Nanobody mutations and predicted binding to a bacterial acylphosphatase

Target acylphosphatase: MVKKSIERLHATVFGRVQGVSFRFYTRDTASELDLTGWVANRYDGSVEVVAEGPRAALDRLLEFLHQGPPMARIDQVQHEYFPATGEFKHFTIE

Starting nanobody: EVQLVESGGGLVQPGGSLRLSCAASGFTIYTSYAIGWVRRAPGKGEELVAYLLVKVGITDYADSVKGRFTISADISKNTAYLQMNSLRVEDTAVYYCAKITFAYGQVYAHWGQGTLVTVSS

Predicted structure:
């Protein structure tokens, strides 16, 4: 088994972040970074992201979440890092 | 068919340098997959010593080789390299070039036949 530390990023993005292709851009960004996990709209209007992979790639995804797609307005990004659970095969939109 | 062909291994004294090459075919290294180097030392498991996501420019290294090893790529030759400096006896291993993905919290690798690096006085 090849040893490598794999972590989990859990983030919630607040602002005008639904209806602006946020989930599509997030999936594409995460896929280019070889991350697994998911992105979903929440009922409160925020976007929730769970991603697993190497810390360097997760940090790059977090940078994107602060930027967002062109039509988004990002008011706040809440996030926390955890050890990965190892439950995901791909990065999906939920 | 994905193929990875490693070269550049050999016998070197401690403190010496080697450059490993990995010629890829069947896929472009300009991709969302990482290309990297895994080593297997005698009596030890596999260690990912370096990886590179060429398209986005992300690199990472095992703590054991940071500051001594450098991964790079030449997209036009579809080839990756591992520059190994300040070699130590504990760097002795078979080195494999690998096409790497991360899934289920694990590293999955398609790798070549490997090239032997022996560091000995």
């Amino acid at each position: 088994m090849v040893k490598k530390s794999i972590e989990r990023l859990h983030a919630t993005v607040f602002g005008r972040v639904q209806g602006v292709s946020f989930r599509f851009y997030t999936r594409d960004t995460a896929s280019e970074l070889d991350l697994t996990g998911w992105v979903a709209n929440r009922y409160d209007g925020s976007v929730e992201v769970v991603a697993e992979g190497p810390r360097a790639a997760l940090d790059r995804l977090l940078e994107f979440l602060h930027q967002g797609p062109p039509m988004a307005r990002i008011d706040q990004v809440q996030h926390e890092y955890f050890p990965a659970t190892g439950e995901f095969k791909h990065f999906t939109i939920e | 068919e994905v193929q990875l062909v490693e070269s550049g291994g050999g016998l070197v004294q401690p403190g010496g340098s080697l450059r490993l090459s990995c010629a890829a075919s069947g896929f472009t290294i300009y991709t969302s997959y990482a290309i990297g180097w895994v080593r297997r030392a005698p009596g030890k498991g596999e260690e990912l010593v370096a990886y590179l996501l060429v398209k986005v420019g992300i690199t990472d290294y095992a703590d054991s080789v940071k500051g001594r090893f450098t991964i790079s790529a030449d997209i036009s030759k579809n080839t990756a390299y591992l520059q190994m400096n300040s070699l130590r006896v504990e760097d002795t291993a078979v080195y494999y070039c690998a096409k790497i993905t991360f899934a289920y919290g694990q590293v999955y690798a398609h790798w070549g036949q490997g090239t032997l690096v022996t560091v000995s006085s």

The target site combines helical residues around Leu33 and Arg60 with loops that include Met1 to Lys4, Pro54 and Gly86 to Lys89. The nanobody meets the helices mainly through CDR2, and the loops mainly through CDR3 and its framework. Numbering is sequential along each chain and follows no antibody scheme.

All structures and outcomes here come from computation, and none has been measured. Each trial mutates the parent, meaning the best nanobody so far.

1. Q: With valine in place of Gly105, is predicted binding tighter, looser or the same? A: Much looser. This CDR3 glycine lies lightly against the target's Ile6 and Gly86, and the variant cannot be placed reliably on the target. A branched side chain may lack room here or distort the loop.

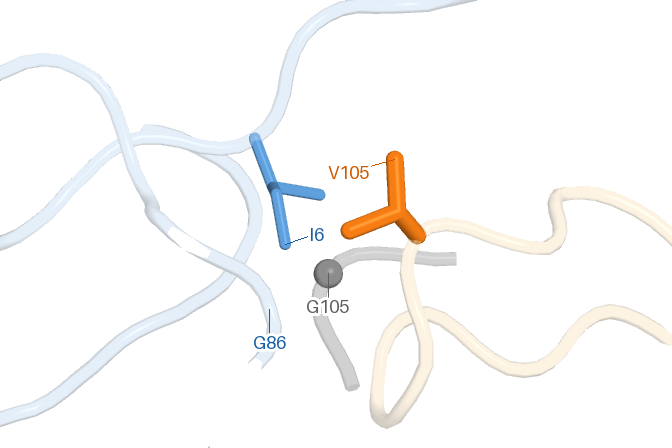
Valine in place of Gly105 near target Ile6 and Gly86, with the old residue gray, the new one orange and target residues blue. Dashes in these pictures mark polar contacts in a single prediction; some don't hold up in repeat predictions, and the text doesn't count them.

2. Q: Is glycine in place of both Ser32 and Tyr104 affinity-enhancing, affinity-reducing or neutral? A: Affinity-reducing, as predicted by the model. In the parent, Ser32 of CDR1 rests on target Glu32. Tyr104 of CDR3 lies across target Glu87, Phe88 and Lys89, with a backbone hydrogen bond to Phe88. The variant yields no dependable complex. Lost packing and added flexibility are plausible causes, but neither mutation is isolated.

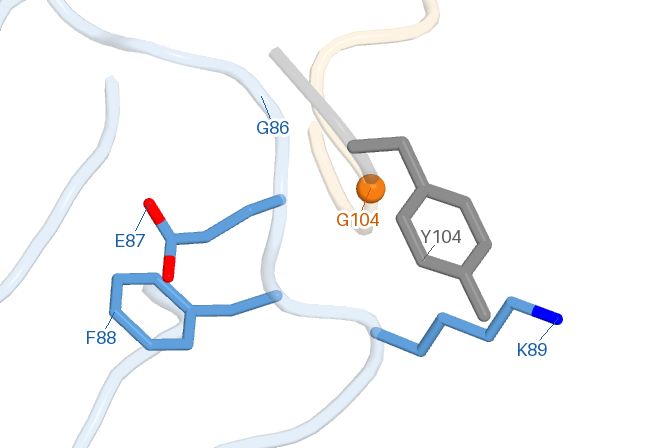
Glycine in place of Tyr104, with target Gly86 to Lys89.

3. Q: Do serine in place of Thr101 and threonine in place of Tyr104 enhance binding? A: No, they greatly reduce predicted binding. Thr101 only grazes target Asp34, so the missing tyrosine ring seems the likelier cause. The mutations come together, however, and the variant's position is too uncertain to show new contacts.

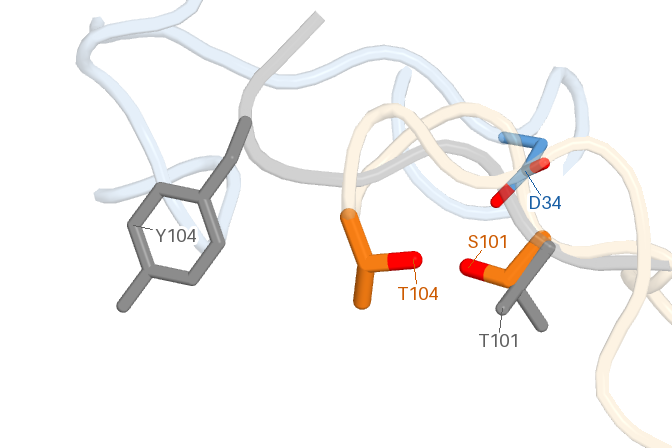
Serine in place of Thr101 and threonine in place of Tyr104, with target Asp34 and the parent overlaid on the new pose.

4. Q: Would valine in place of Ile58 be an upgrade for binding? A: Yes, a predicted upgrade. The shorter CDR2 side chain keeps target Ala56, Ala57 and Arg60 while giving up Leu33, and binder Thr101 gains a hydrogen bond to target Asp34. Less bulk may let the nanobody settle better against the helices. This variant becomes the parent.

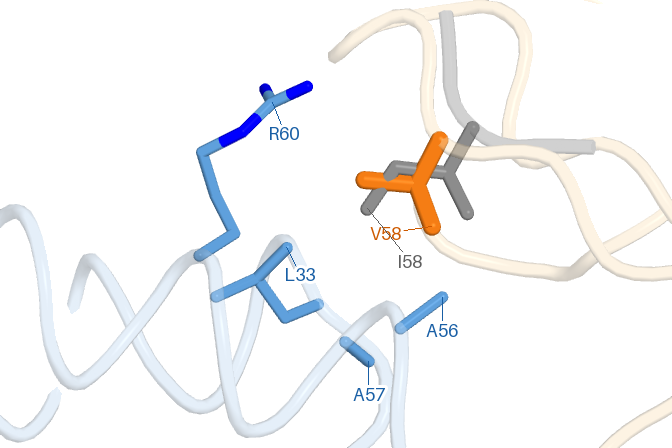
Valine in place of Ile58, with target Leu33, Ala56, Ala57 and Arg60.

5. Q: What is the verdict on arginine in place of Thr101: tighter, looser or the same? A: Predicted binding is about the same. Arginine trades the hydrogen bond to target Asp34 for bonds to target His90 and the Lys89 backbone. The exchange appears to balance, and the parent stays.

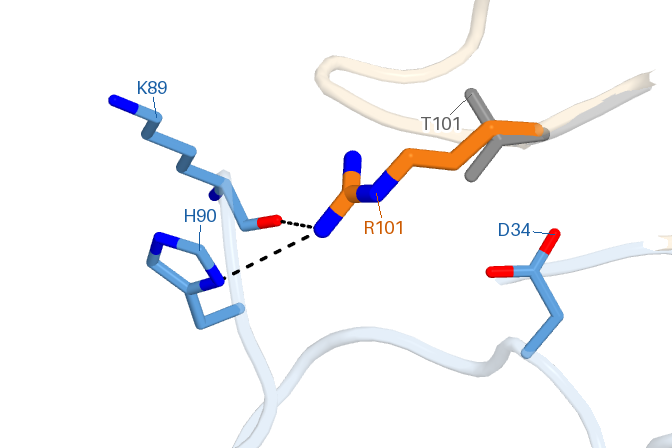
Arginine in place of Thr101, with target Asp34, Lys89 and His90.

6. Q: How should arginine in place of Lys55, with isoleucine in place of Val58, be classified? A: Affinity-reducing in the model. Either positive residue at 55 forms a salt bridge with target Glu32. Isoleucine loses target Ala57, and binder Thr101 loses its bond to target Asp34, although binder Glu46 gains one to the target's Met1 backbone. Trial 4 suggests that isoleucine contributes to the decline.

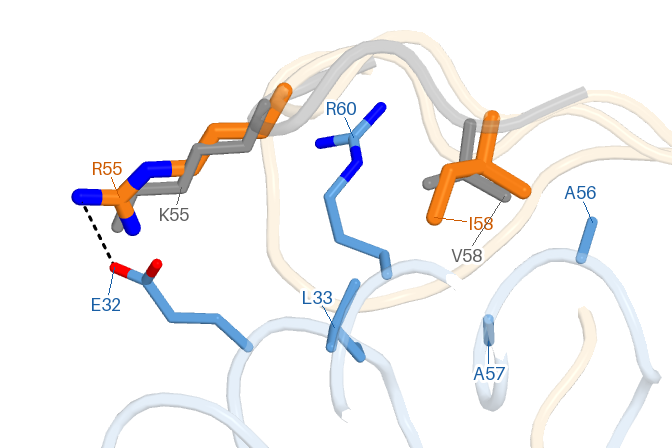
Arginine in place of Lys55 and isoleucine in place of Val58, with target Glu32, Ala56, Ala57 and Arg60.

7. Q: Is binding enhanced by proline in place of Gly57 and aspartate in place of Ala103? A: No, predicted binding falls sharply. Gly57 skims target Arg60, while Ala103 skims target Thr36, Phe88 and Lys89. No trustworthy complex emerges for the variant. Proline could strain CDR2, or aspartate could put charge in a cramped spot.

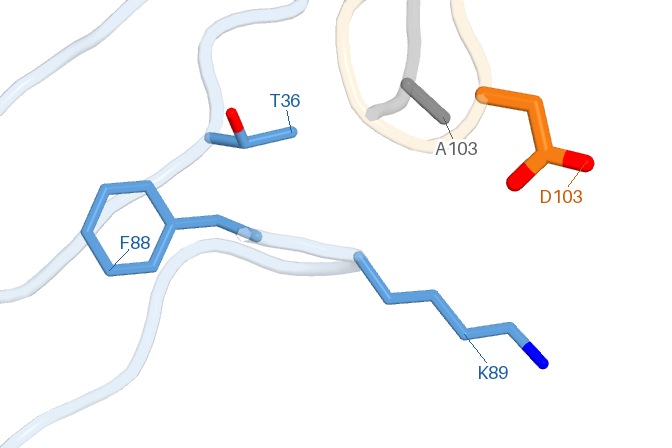
Aspartate in place of Ala103, with target Thr36, Phe88 and Lys89.

8. Q: Suppose the nanobody has serine in place of Thr31 and arginine in place of Thr101. Is that an upgrade? A: Yes, binding is predicted to improve. Neither residue at 31 holds a steady target contact, and arginine replaces the bond to target Asp34 with glancing contacts to Asp34, Lys89 and His90. Since arginine alone is neutral in trial 5, serine seems to matter, by itself or in combination, but the contacts do not explain how. Both mutations carry forward.

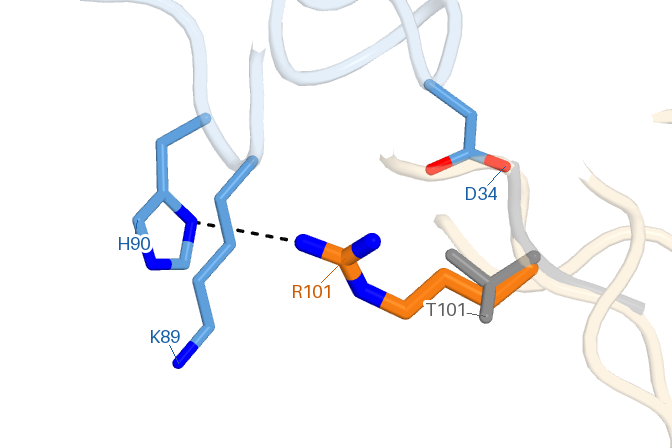
Arginine in place of Thr101, beside target Asp34, Lys89 and His90.

9. Q: With lysine in place of Leu53 and tyrosine in place of Thr59, is binding tighter, looser or the same? A: It is predicted to be far looser. Leu53 makes a hydrophobic contact with target Leu33, whereas Thr59 hardly reaches target Ala56. The variant has no reliable placement. A charge probably suits the leucine contact poorly, though tyrosine's bulk may also matter.

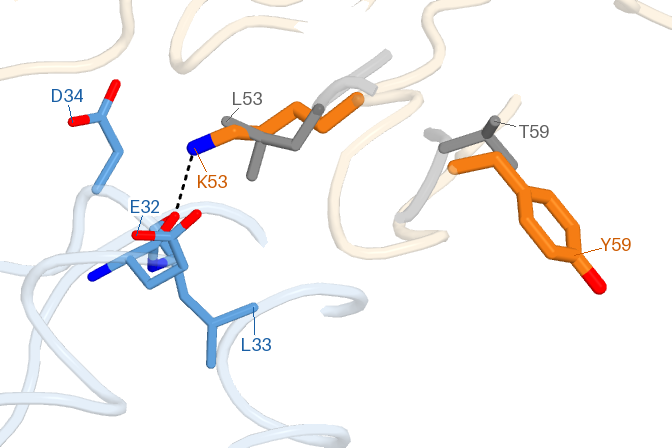
Lysine in place of Leu53 and tyrosine in place of Thr59, with target Glu32, Leu33 and Asp34.

10. Q: Is valine in place of Tyr104 affinity-enhancing, affinity-reducing or neutral? A: Strongly affinity-reducing in the prediction. This isolates position 104, and the model again finds no convincing complex. Short, branched valine probably cannot cover target Glu87 to Lys89 as the ring does.

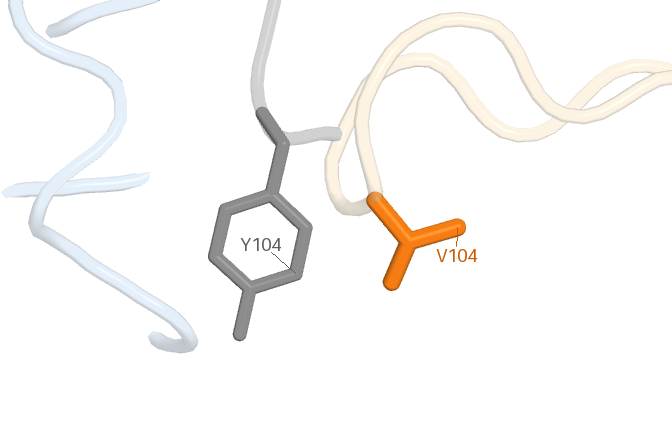
Valine in place of Tyr104, with the parent overlaid on the new pose and no target residue near enough to draw.

11. Q: Do histidine in place of Tyr33 and phenylalanine in place of Tyr51 enhance binding? A: Yes, they enhance predicted binding. Position 33 has no steady target contact before or after, and either ring at 51 rests on target Pro54. Binder Ser32 and Val56 gain packing against target Glu32. Removing a hydroxyl may suit the nonpolar proline, or histidine may shift CDR1, so neither gets sole credit. Both enter the parent.

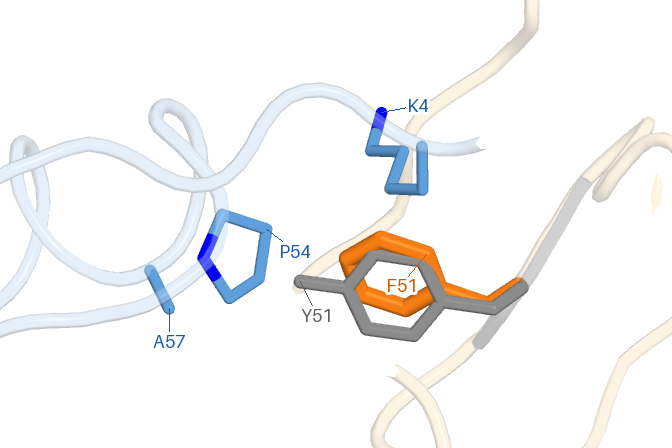
Phenylalanine in place of Tyr51, with target Lys4, Pro54 and Ala57.

12. Q: Would serine in place of Ala103 and alanine in place of Gly105 be an upgrade? A: No, a large predicted downgrade. Serine's light contacts shift from target Phe88 to Asp34, and alanine loses the slight touch on target Ile6 and Gly86. Framework Glu46 and Leu48 lose their backbone hydrogen bonds with target Lys3, and binder Ser32 leaves target Glu32. Even small additions to CDR3 may displace the nanobody.

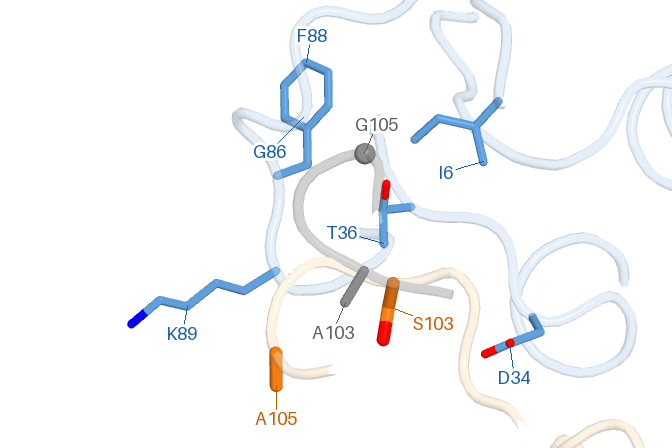
Serine in place of Ala103 and alanine in place of Gly105, with target Ile6, Asp34, Thr36, Gly86, Phe88 and Lys89.

13. Q: Does asparagine in place of Val107 leave binding tighter, looser or the same? A: Much looser, by prediction. Valine nestles against target Val2 and Lys4, whereas asparagine holds no steady contact. The backbone bonds to target Lys3 and the packing of binder Ser32 also go. A nonpolar side chain here probably helps secure the target's N-terminal segment.

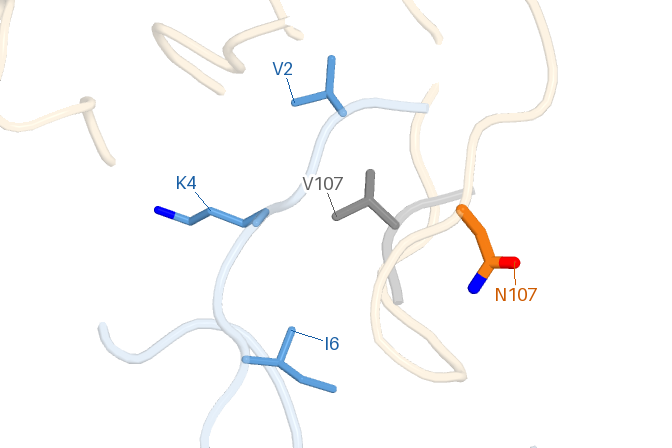
Asparagine in place of Val107, with target Val2, Lys4 and Ile6.

14. Q: How should histidine in place of Gly105, with tryptophan in place of Val107, be classified? A: Strongly affinity-reducing in the model. Histidine reaches target Lys89, and tryptophan keeps target Val2 but loses Lys4. Binder Val58 and Arg101 gain packing, yet framework Val38 and Glu46 leave target Val2, and binder Ser32 leaves target Glu32. The larger residues may together push the N-terminal segment off the framework.

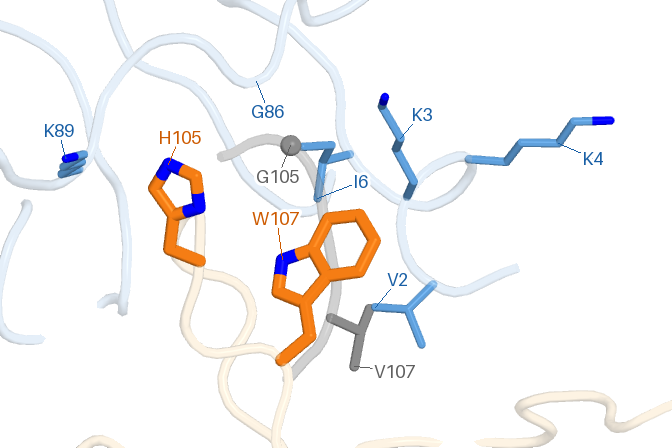
Histidine in place of Gly105 and tryptophan in place of Val107, with target Val2, Lys4, Ile6, Gly86 and Lys89.

15. Q: Does arginine in place of Ser32 enhance binding? A: No, predicted binding is essentially unaltered. Both residues lean on target Glu32, and no salt bridge appears despite the opposite charges of arginine and glutamate. The parent keeps serine.

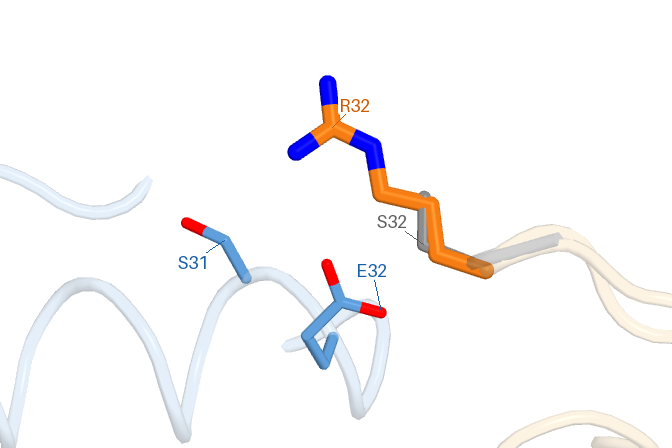
Arginine in place of binder Ser32, with target Ser31 and Glu32.

16. Q: Would leucine in place of Tyr104 be an upgrade? A: No, a large downgrade in predicted binding. Leucine keeps the backbone bond to target Phe88 and contact with Lys89, but no longer covers Glu87 or Phe88. Binder Gln106 gains hydrogen bonds to target Ser5, and binder Tyr108 meets target Val2, while the bonds to target Lys3 and the packing of binder Ser32 disappear. Hydrophobicity alone apparently cannot replace the broad ring.

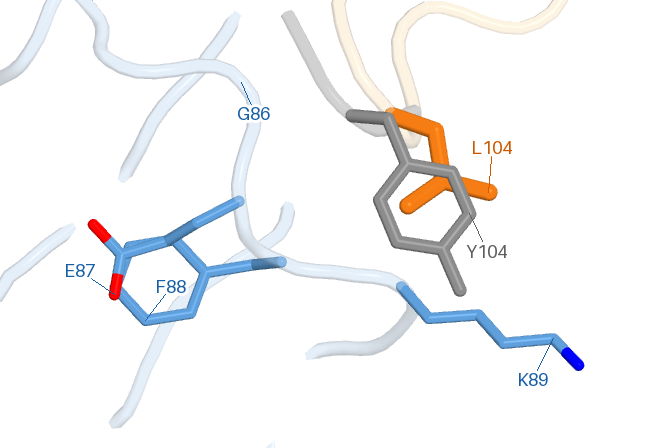
Leucine in place of Tyr104, with target Gly86 to Lys89.

The best design comes from trial 11 and is predicted, with a confidently modelled interface, to bind far better than the start. It carries Ser31, His33, Phe51, Val58 and Arg101.

Final nanobody: EVQLVESGGGLVQPGGSLRLSCAASGFTIYSSHAIGWVRRAPGKGEELVAFLLVKVGVTDYADSVKGRFTISADISKNTAYLQMNSLRVEDTAVYYCAKIRFAYGQVYAHWGQGTLVTVSS

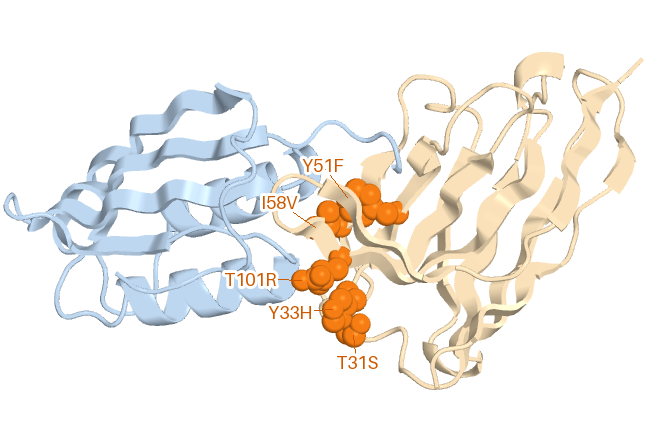
The final complex, with the target pale blue, the nanobody pale orange and side chains that differ from the start as orange spheres.

In CDR3, the predictions favor aromatic Tyr104 across target Glu87 to Lys89, compact nonpolar Val107 against target Val2 and Lys4, and glycine at 105. Binder Phe102, never varied, sits against target Ile6, Asp34 and Pro54. The target's N-terminal segment is also held by backbone bonds from binder Glu46 and Leu48 and a salt bridge from binder Asp60.

In CDR2, the predictions favor valine over isoleucine at 58. Paired mutations give less direct support for a ring at 51 facing target Pro54 and a hydrophobic residue at 53 facing target Leu33, while a positive residue at 55 pairs with target Glu32. Positions 32 and 101 tolerate arginine without a gain from it alone. The predictions argue against smaller nonaromatic residues at 104, asparagine at 107, and combinations that add bulk or charge at 103, 105 and 107, even when new contacts appear elsewhere.